The starting design is a nanobody modelled against a YppE family protein from Peribacillus tepidiphilus, with its three CDR loops set against the target's helices. All structures and outcomes here are computed, so experiments might show different effects on binding.

Target sequence: MDYENVRSATNDLIRLNNRCNEIFEETRRNDKEPDFYQQVKPFADEVQGTSEKWLELMGNWIKKENPRYIHLIQCIQTVENLNMIAVQAFYPKTSYNRFKSHYQSVDFQLKNILKHVSDCVHGN

Starting nanobody: DVQLQESGGGLVQAGGSLRLSCAASGSTDDLIARGWWRQAPGKEREFVARIFLRRRTTLADSVKGRFTISIDSAENTLALQMNRLKPEDTAVYYCFASDGDKYWGQGTQVTVSS

Numbering runs sequentially along each chain, without an antibody scheme. In CDR1, Asp30 and Ile32 lie against the target's Leu72, Leu55 and Glu56. In CDR2, Phe52 and Leu53 cover target Leu55 and its neighbours, while Arg50 pairs with target Glu52 and Arg56 reaches target Gln48. CDR3 meets target Glu56 through Ser98, and target Lys63 through Asp99 and Asp101. This design is the first incumbent, the best so far, which each trial mutates and is compared with.

Trial 1 combines Ser98Lys and Asp101Glu. Ser98 hydrogen-bonds to target Glu56, and Asp101 rests against target Lys63. The variant is predicted to bind worse. It has no reliable pose, so although both new charges look complementary to the target, neither can be said to find a partner.

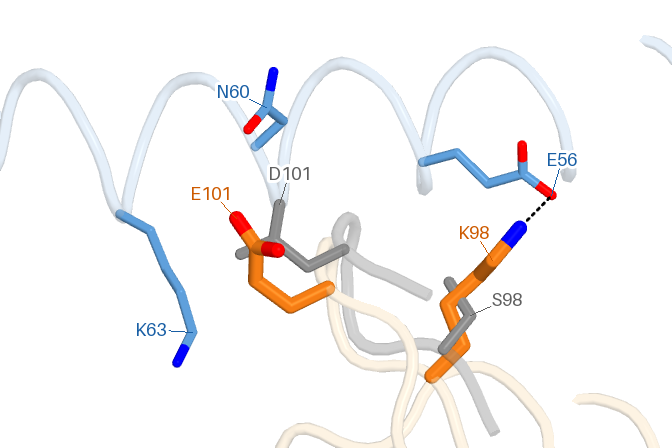
Ser98Lys and Asp101Glu near target Glu56, Asn60 and Lys63, with old side chains gray, new ones orange and target residues blue. Throughout, dashed lines are the polar contacts of just the one model drawn; a bond that most other predictions lack is treated as absent in the text.

Trial 2 makes Gly100Asp, at a CDR3 glycine that grazes target Glu56, Gly59 and Asn60. The calculation disfavors it and cannot place it confidently. A side chain here may crowd the helix or restrict the loop.

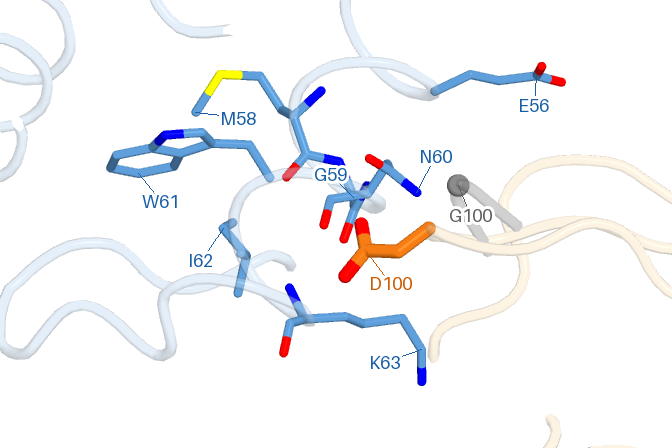
Gly100Asp, overlaid on the incumbent's pose, near target Glu56, Gly59 and Asn60.

In trial 3, Leu53Phe replaces a leucine nestled against target Leu55 and Ile76. The mutation is predicted to weaken binding. The pose is uncertain, but a rigid ring may fit this hydrophobic spot less well than a branched chain.

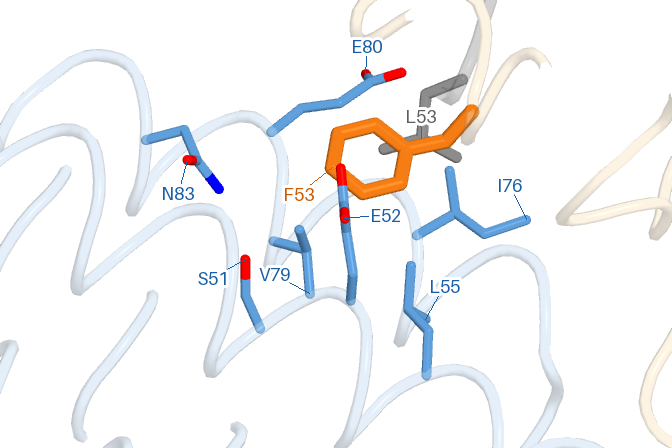
Leu53Phe among target Leu55, Ile76, Val79 and Glu80.

Trial 4 pairs Leu53Phe, at that same spot, with Tyr103Lys, where the tyrosine only brushes target Lys63. The pair is inferior by the score and lacks a dependable pose. Phe53 was already disfavored alone, and the added lysine does not rescue it.

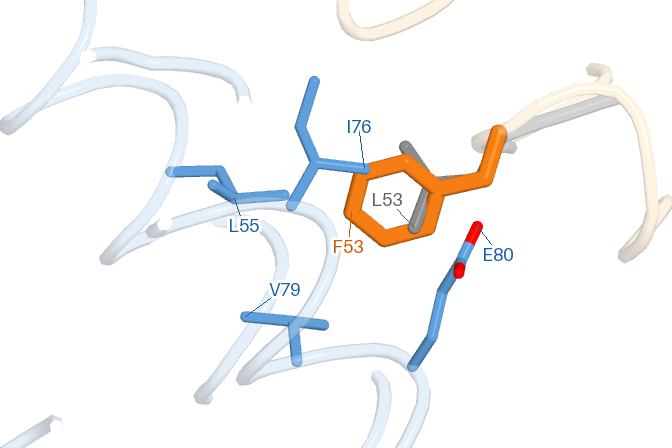
Leu53Phe beside target Leu55, Ile76, Val79 and Glu80.

Trial 5 introduces Phe52Ala and Arg56Ser. Phe52 lies on target Glu52 and Leu55, and Arg56 hydrogen-bonds to target Gln48. Predicted binding is worse, with no trustworthy placement. Losing the ring probably removes useful nonpolar contact, though the mutations are not separated here.

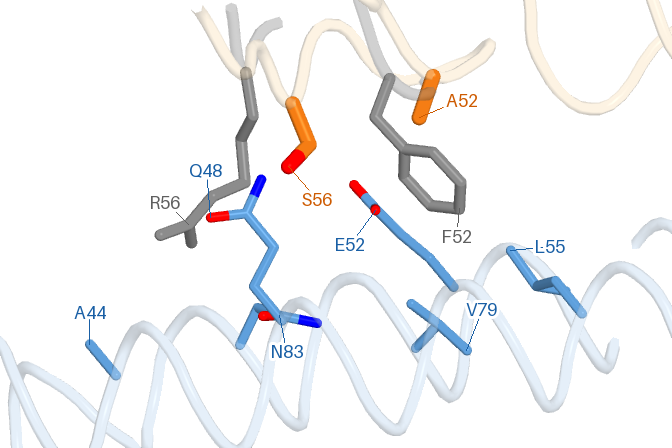
Phe52Ala and Arg56Ser near target Gln48, Glu52 and Leu55.

Trial 6 brings together Arg55Lys, Asp99Leu and Gly100Gln. Arg55 skims target Glu80, Asp99 forms a salt bridge with target Lys63, and Gly100 sits lightly by target Gly59. The set is disfavored by the calculation, and its pose is unresolved. Leucine cannot keep the salt bridge, which is one plausible cost.

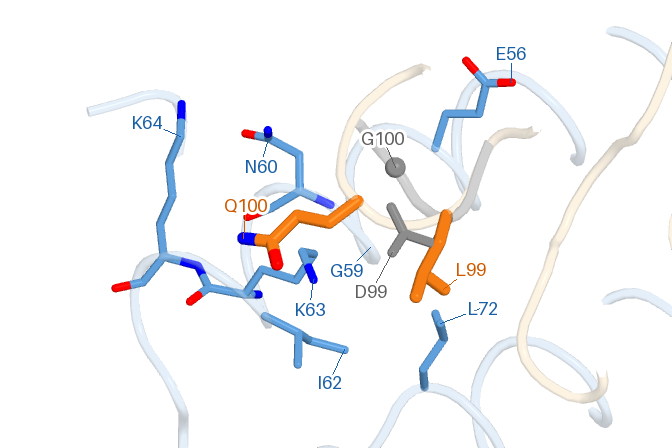
Asp99Leu and Gly100Gln, overlaid on the incumbent's pose, near target Gly59, Asn60 and Lys63.

Trial 7 tests Arg50Ile, Leu53Asn and Lys102Arg. Arg50 pairs with target Glu52, Leu53 touches target Leu55 and Ile76, and Lys102 has no lasting contact. The variant is predicted to bind worse. No firm pose emerges, but giving up a charge pair and putting an amide on a hydrophobic patch could both hurt.

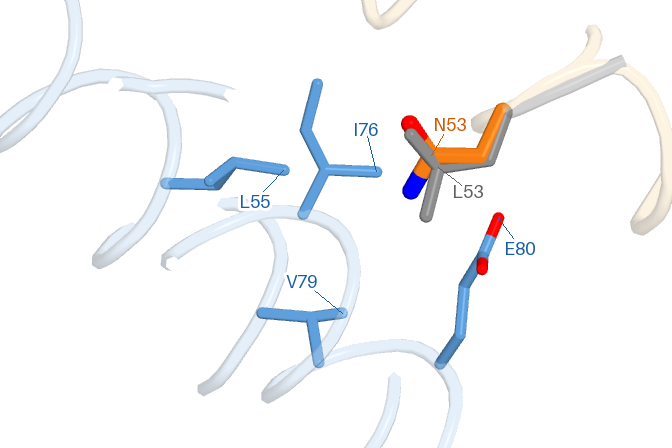
Leu53Asn, overlaid on the incumbent's pose, near target Leu55 and Ile76.

Trial 8 changes CDR1 with Asp30Ile and Ile32Leu. Asp30 leans on target Leu72, and Ile32 on target Leu55 and Glu56. The result is inferior by the score. With no credible pose, contacts do not explain it, but simply making this loop more hydrophobic appears insufficient.

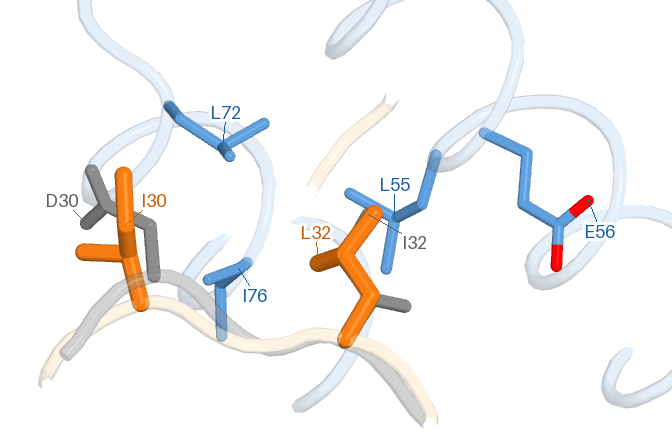
Asp30Ile and Ile32Leu by target Leu55, Glu56, Leu72 and Ile76.

Trial 9 makes Gly100Ser, at the glycine that passes target Glu56, Gly59 and Asn60. It is predicted to weaken binding and leaves the placement in doubt. Since small, neutral serine is disfavored as well as aspartate, limited room or a need for glycine's flexibility is likelier than charge alone.

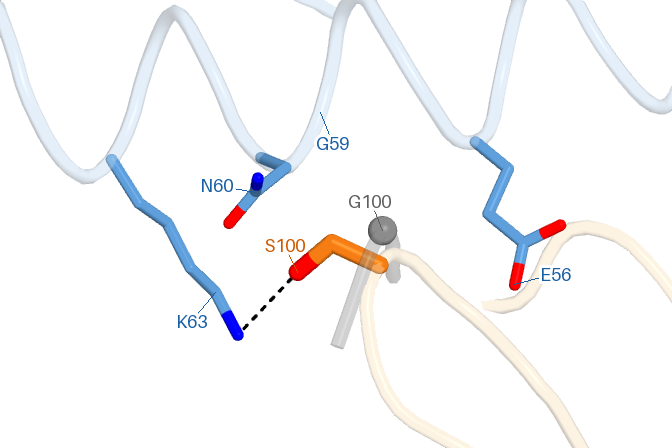
Gly100Ser beside target Glu56, Gly59, Asn60 and Lys63.

Trial 10 applies Phe52Leu, Arg56Tyr and Asp101Tyr. The original residues meet target Glu52 and Leu55, target Gln48, and target Lys63, respectively. The calculation disfavors the combination and settles on no pose. The cost could lie in losing the Phe52 ring or in either bulky tyrosine.

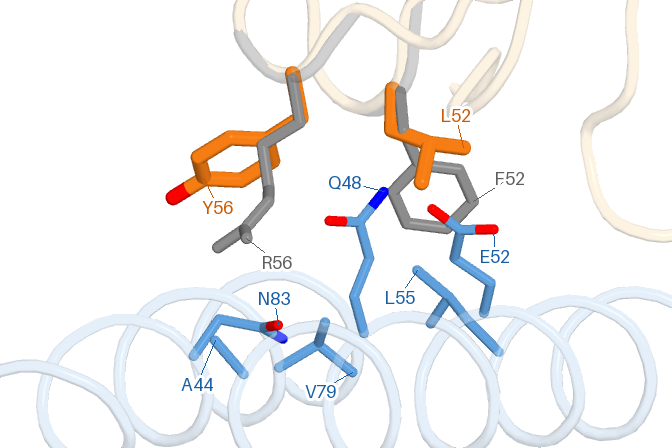
Phe52Leu and Arg56Tyr, overlaid on the incumbent's pose, near target Gln48, Glu52 and Leu55.

Trial 11 consists of Asp30Asn, Ile32Arg and Lys102Pro. Asp30 contacts target Leu72, Ile32 contacts target Leu55 and Glu56, and Lys102 has no stable partner. This variant is predicted to bind worse and cannot be positioned reliably. Arginine may sit poorly against the leucine, or proline may distort CDR3.

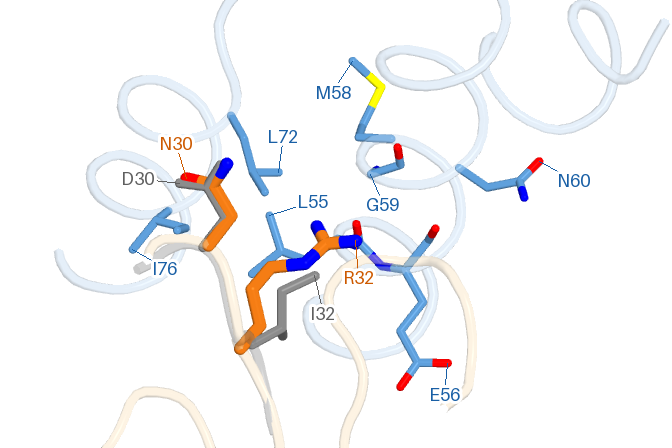
Asp30Asn and Ile32Arg, overlaid on the incumbent's pose, near target Leu55, Glu56 and Leu72.

Trial 12 makes Arg55Phe, at the CDR2 arginine that scarcely reaches target Glu80. The mutation is predicted to strengthen binding, and the variant becomes the incumbent. Phe55 lies against target Gln48, Glu80 and Asn83, probably offering these polar side chains a broad face that the mobile arginine did not. The interface also rearranges, losing the hydrogen bonds from Arg56 to target Gln48 and from Ser98 to target Glu56. Arg50 now pairs with target Glu56, and Arg56 with target Glu52.

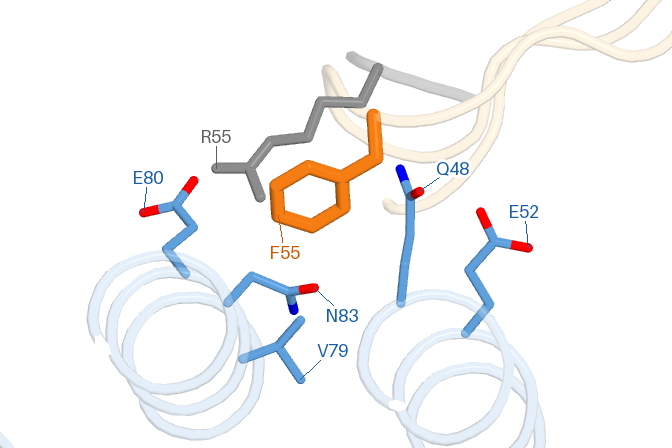
Arg55Phe, with the old binder overlaid on the new pose, near target Gln48, Glu80 and Asn83.

Trial 13 makes Phe52Tyr, at the ring that rests on target Glu52 in the incumbent. It is predicted to bind far worse, and no convincing pose remains. Only a hydroxyl has been added, which suggests a snug site with no room or partner for it. Together with the alanine and leucine variants, this points to a preference for phenylalanine itself.

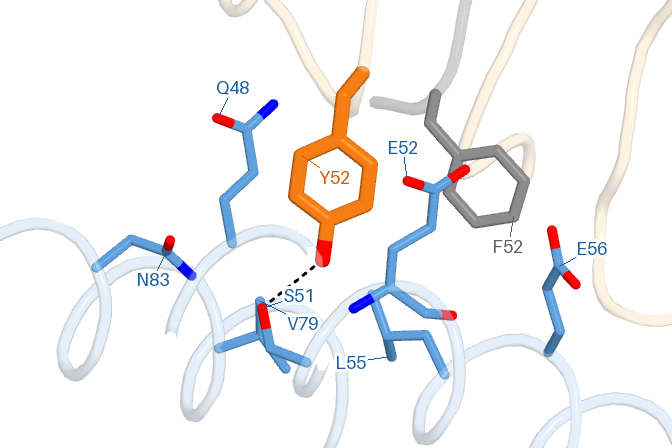
Phe52Tyr among target Gln48, Glu52, Leu55 and Val79.

Trial 14 combines Arg50Ile and Tyr103Arg. Arg50 holds the salt bridge to target Glu56, while Tyr103 is at the fringe of target Lys63. The pair is far inferior by the score, with an undetermined pose. Losing the bridge is a likely cause, as in trial 7, though a new positive charge near the target lysine may contribute.

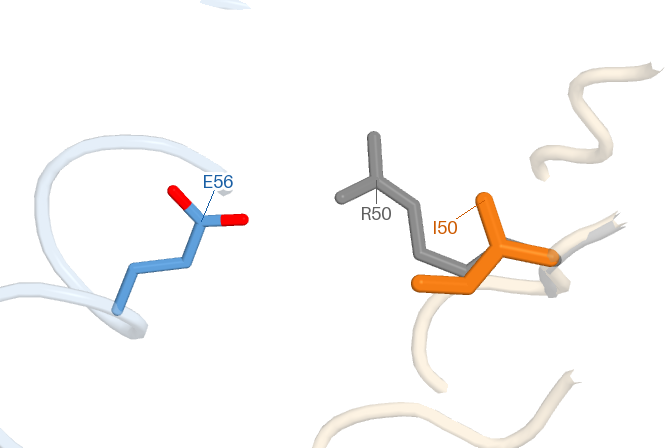
Arg50Ile, overlaid on the incumbent's pose, beside target Glu56.

Trial 15 introduces Asp30Glu and Arg56Ser. Asp30 sits against target Leu72, and Arg56 forms a salt bridge with target Glu52. The calculation favors the pair, and both mutations join Phe55 in the incumbent. Glu30 touches target Leu72 and Ile73 and hydrogen-bonds to the Ile73 backbone, presumably thanks to its longer reach. Ser56 fits against target Gln48 and hydrogen-bonds to both it and target Glu52. Either mutation could supply the gain, but Ser56's presence here makes Phe52Ala the likelier liability in trial 5.

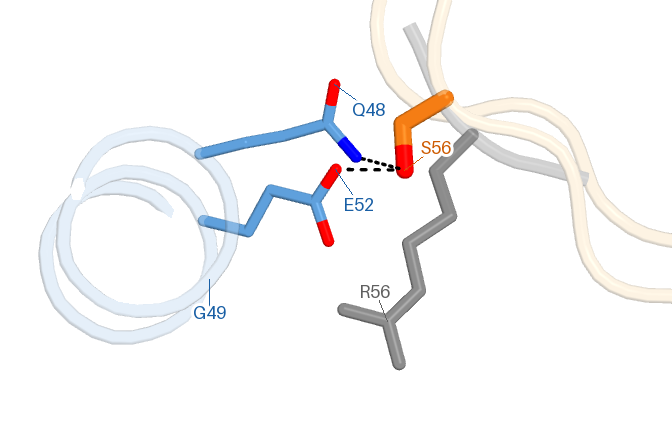
Arg56Ser near target Gln48, Gly49 and Glu52.

Trial 16 tests Ile32Tyr, Ser98Glu and Asp101Asn. Ile32 now touches target Leu55, Glu56, Leu72 and Ile76, Ser98 has no consistent contact, and Asp101 has a salt bridge to target Lys63. The variant is predicted to bind better, and all three mutations are kept. Tyr32 meets the same residues as isoleucine and may cover them more fully. Asn101 stays against target Lys63 without the charge pair, while Glu30 gains a salt bridge to that lysine. Glu98 lies near the like charge of target Glu56, so it may be merely tolerated. No mutation can be credited alone.

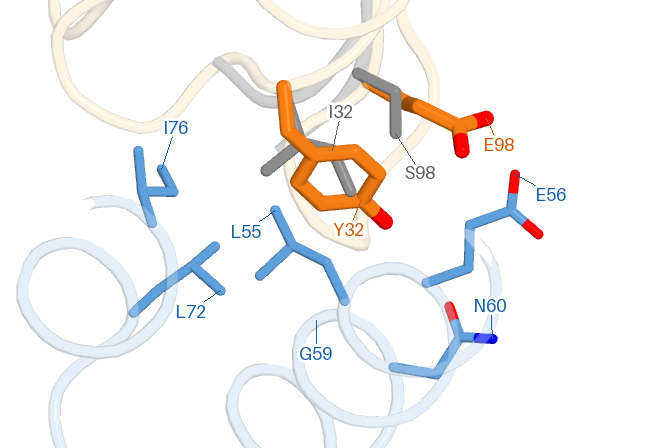
Ile32Tyr and Ser98Glu near target Leu55, Glu56, Leu72 and Ile76.

This incumbent is the best design overall, carrying Asp30Glu, Ile32Tyr, Arg55Phe, Arg56Ser, Ser98Glu and Asp101Asn. It is predicted to bind far better than the start, with moderate confidence in its interface.

Final nanobody: DVQLQESGGGLVQAGGSLRLSCAASGSTDELYARGWWRQAPGKEREFVARIFLRFSTTLADSVKGRFTISIDSAENTLALQMNRLKPEDTAVYYCFAEDGNKYWGQGTQVTVSS

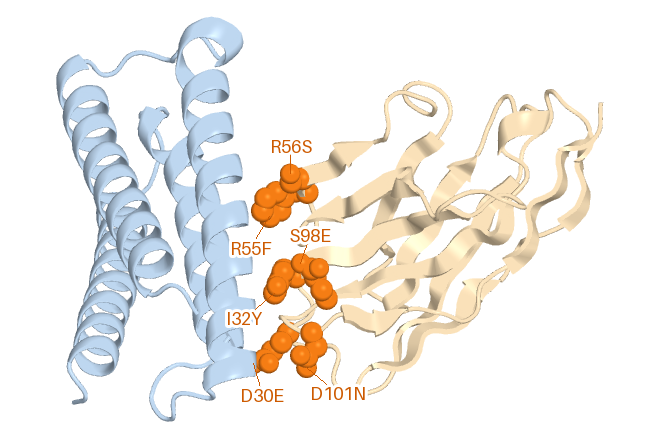
The whole final complex, with the target pale blue, the binder pale orange and side chains that differ from the start as orange spheres.

Against this target, the predictions favor aromatic contact bordered by well-placed polar groups. Binder Tyr32 covers the hydrophobic patch of target Leu55, Leu72 and Ile76, and Phe52 lies on target Glu52 and Leu55. Phe55, the only gain isolated as a single mutation, ends up against target Asn83. Around these rings, the favored design has arginine at binder position 50 for target Glu56, a small hydrogen-bonding residue at 56 for target Gln48 and Glu52, and acids at 30 and 99 for target Lys63. Glutamate at 30 also reaches the target's Ile73 backbone, and neutral asparagine suffices at 101.

The predictions argue most directly against tyrosine at binder position 52, phenylalanine at 53, and aspartate or serine in place of Gly100. Removing the charge at 50 or 99 also looks unfavorable, although that evidence comes only from combined mutations.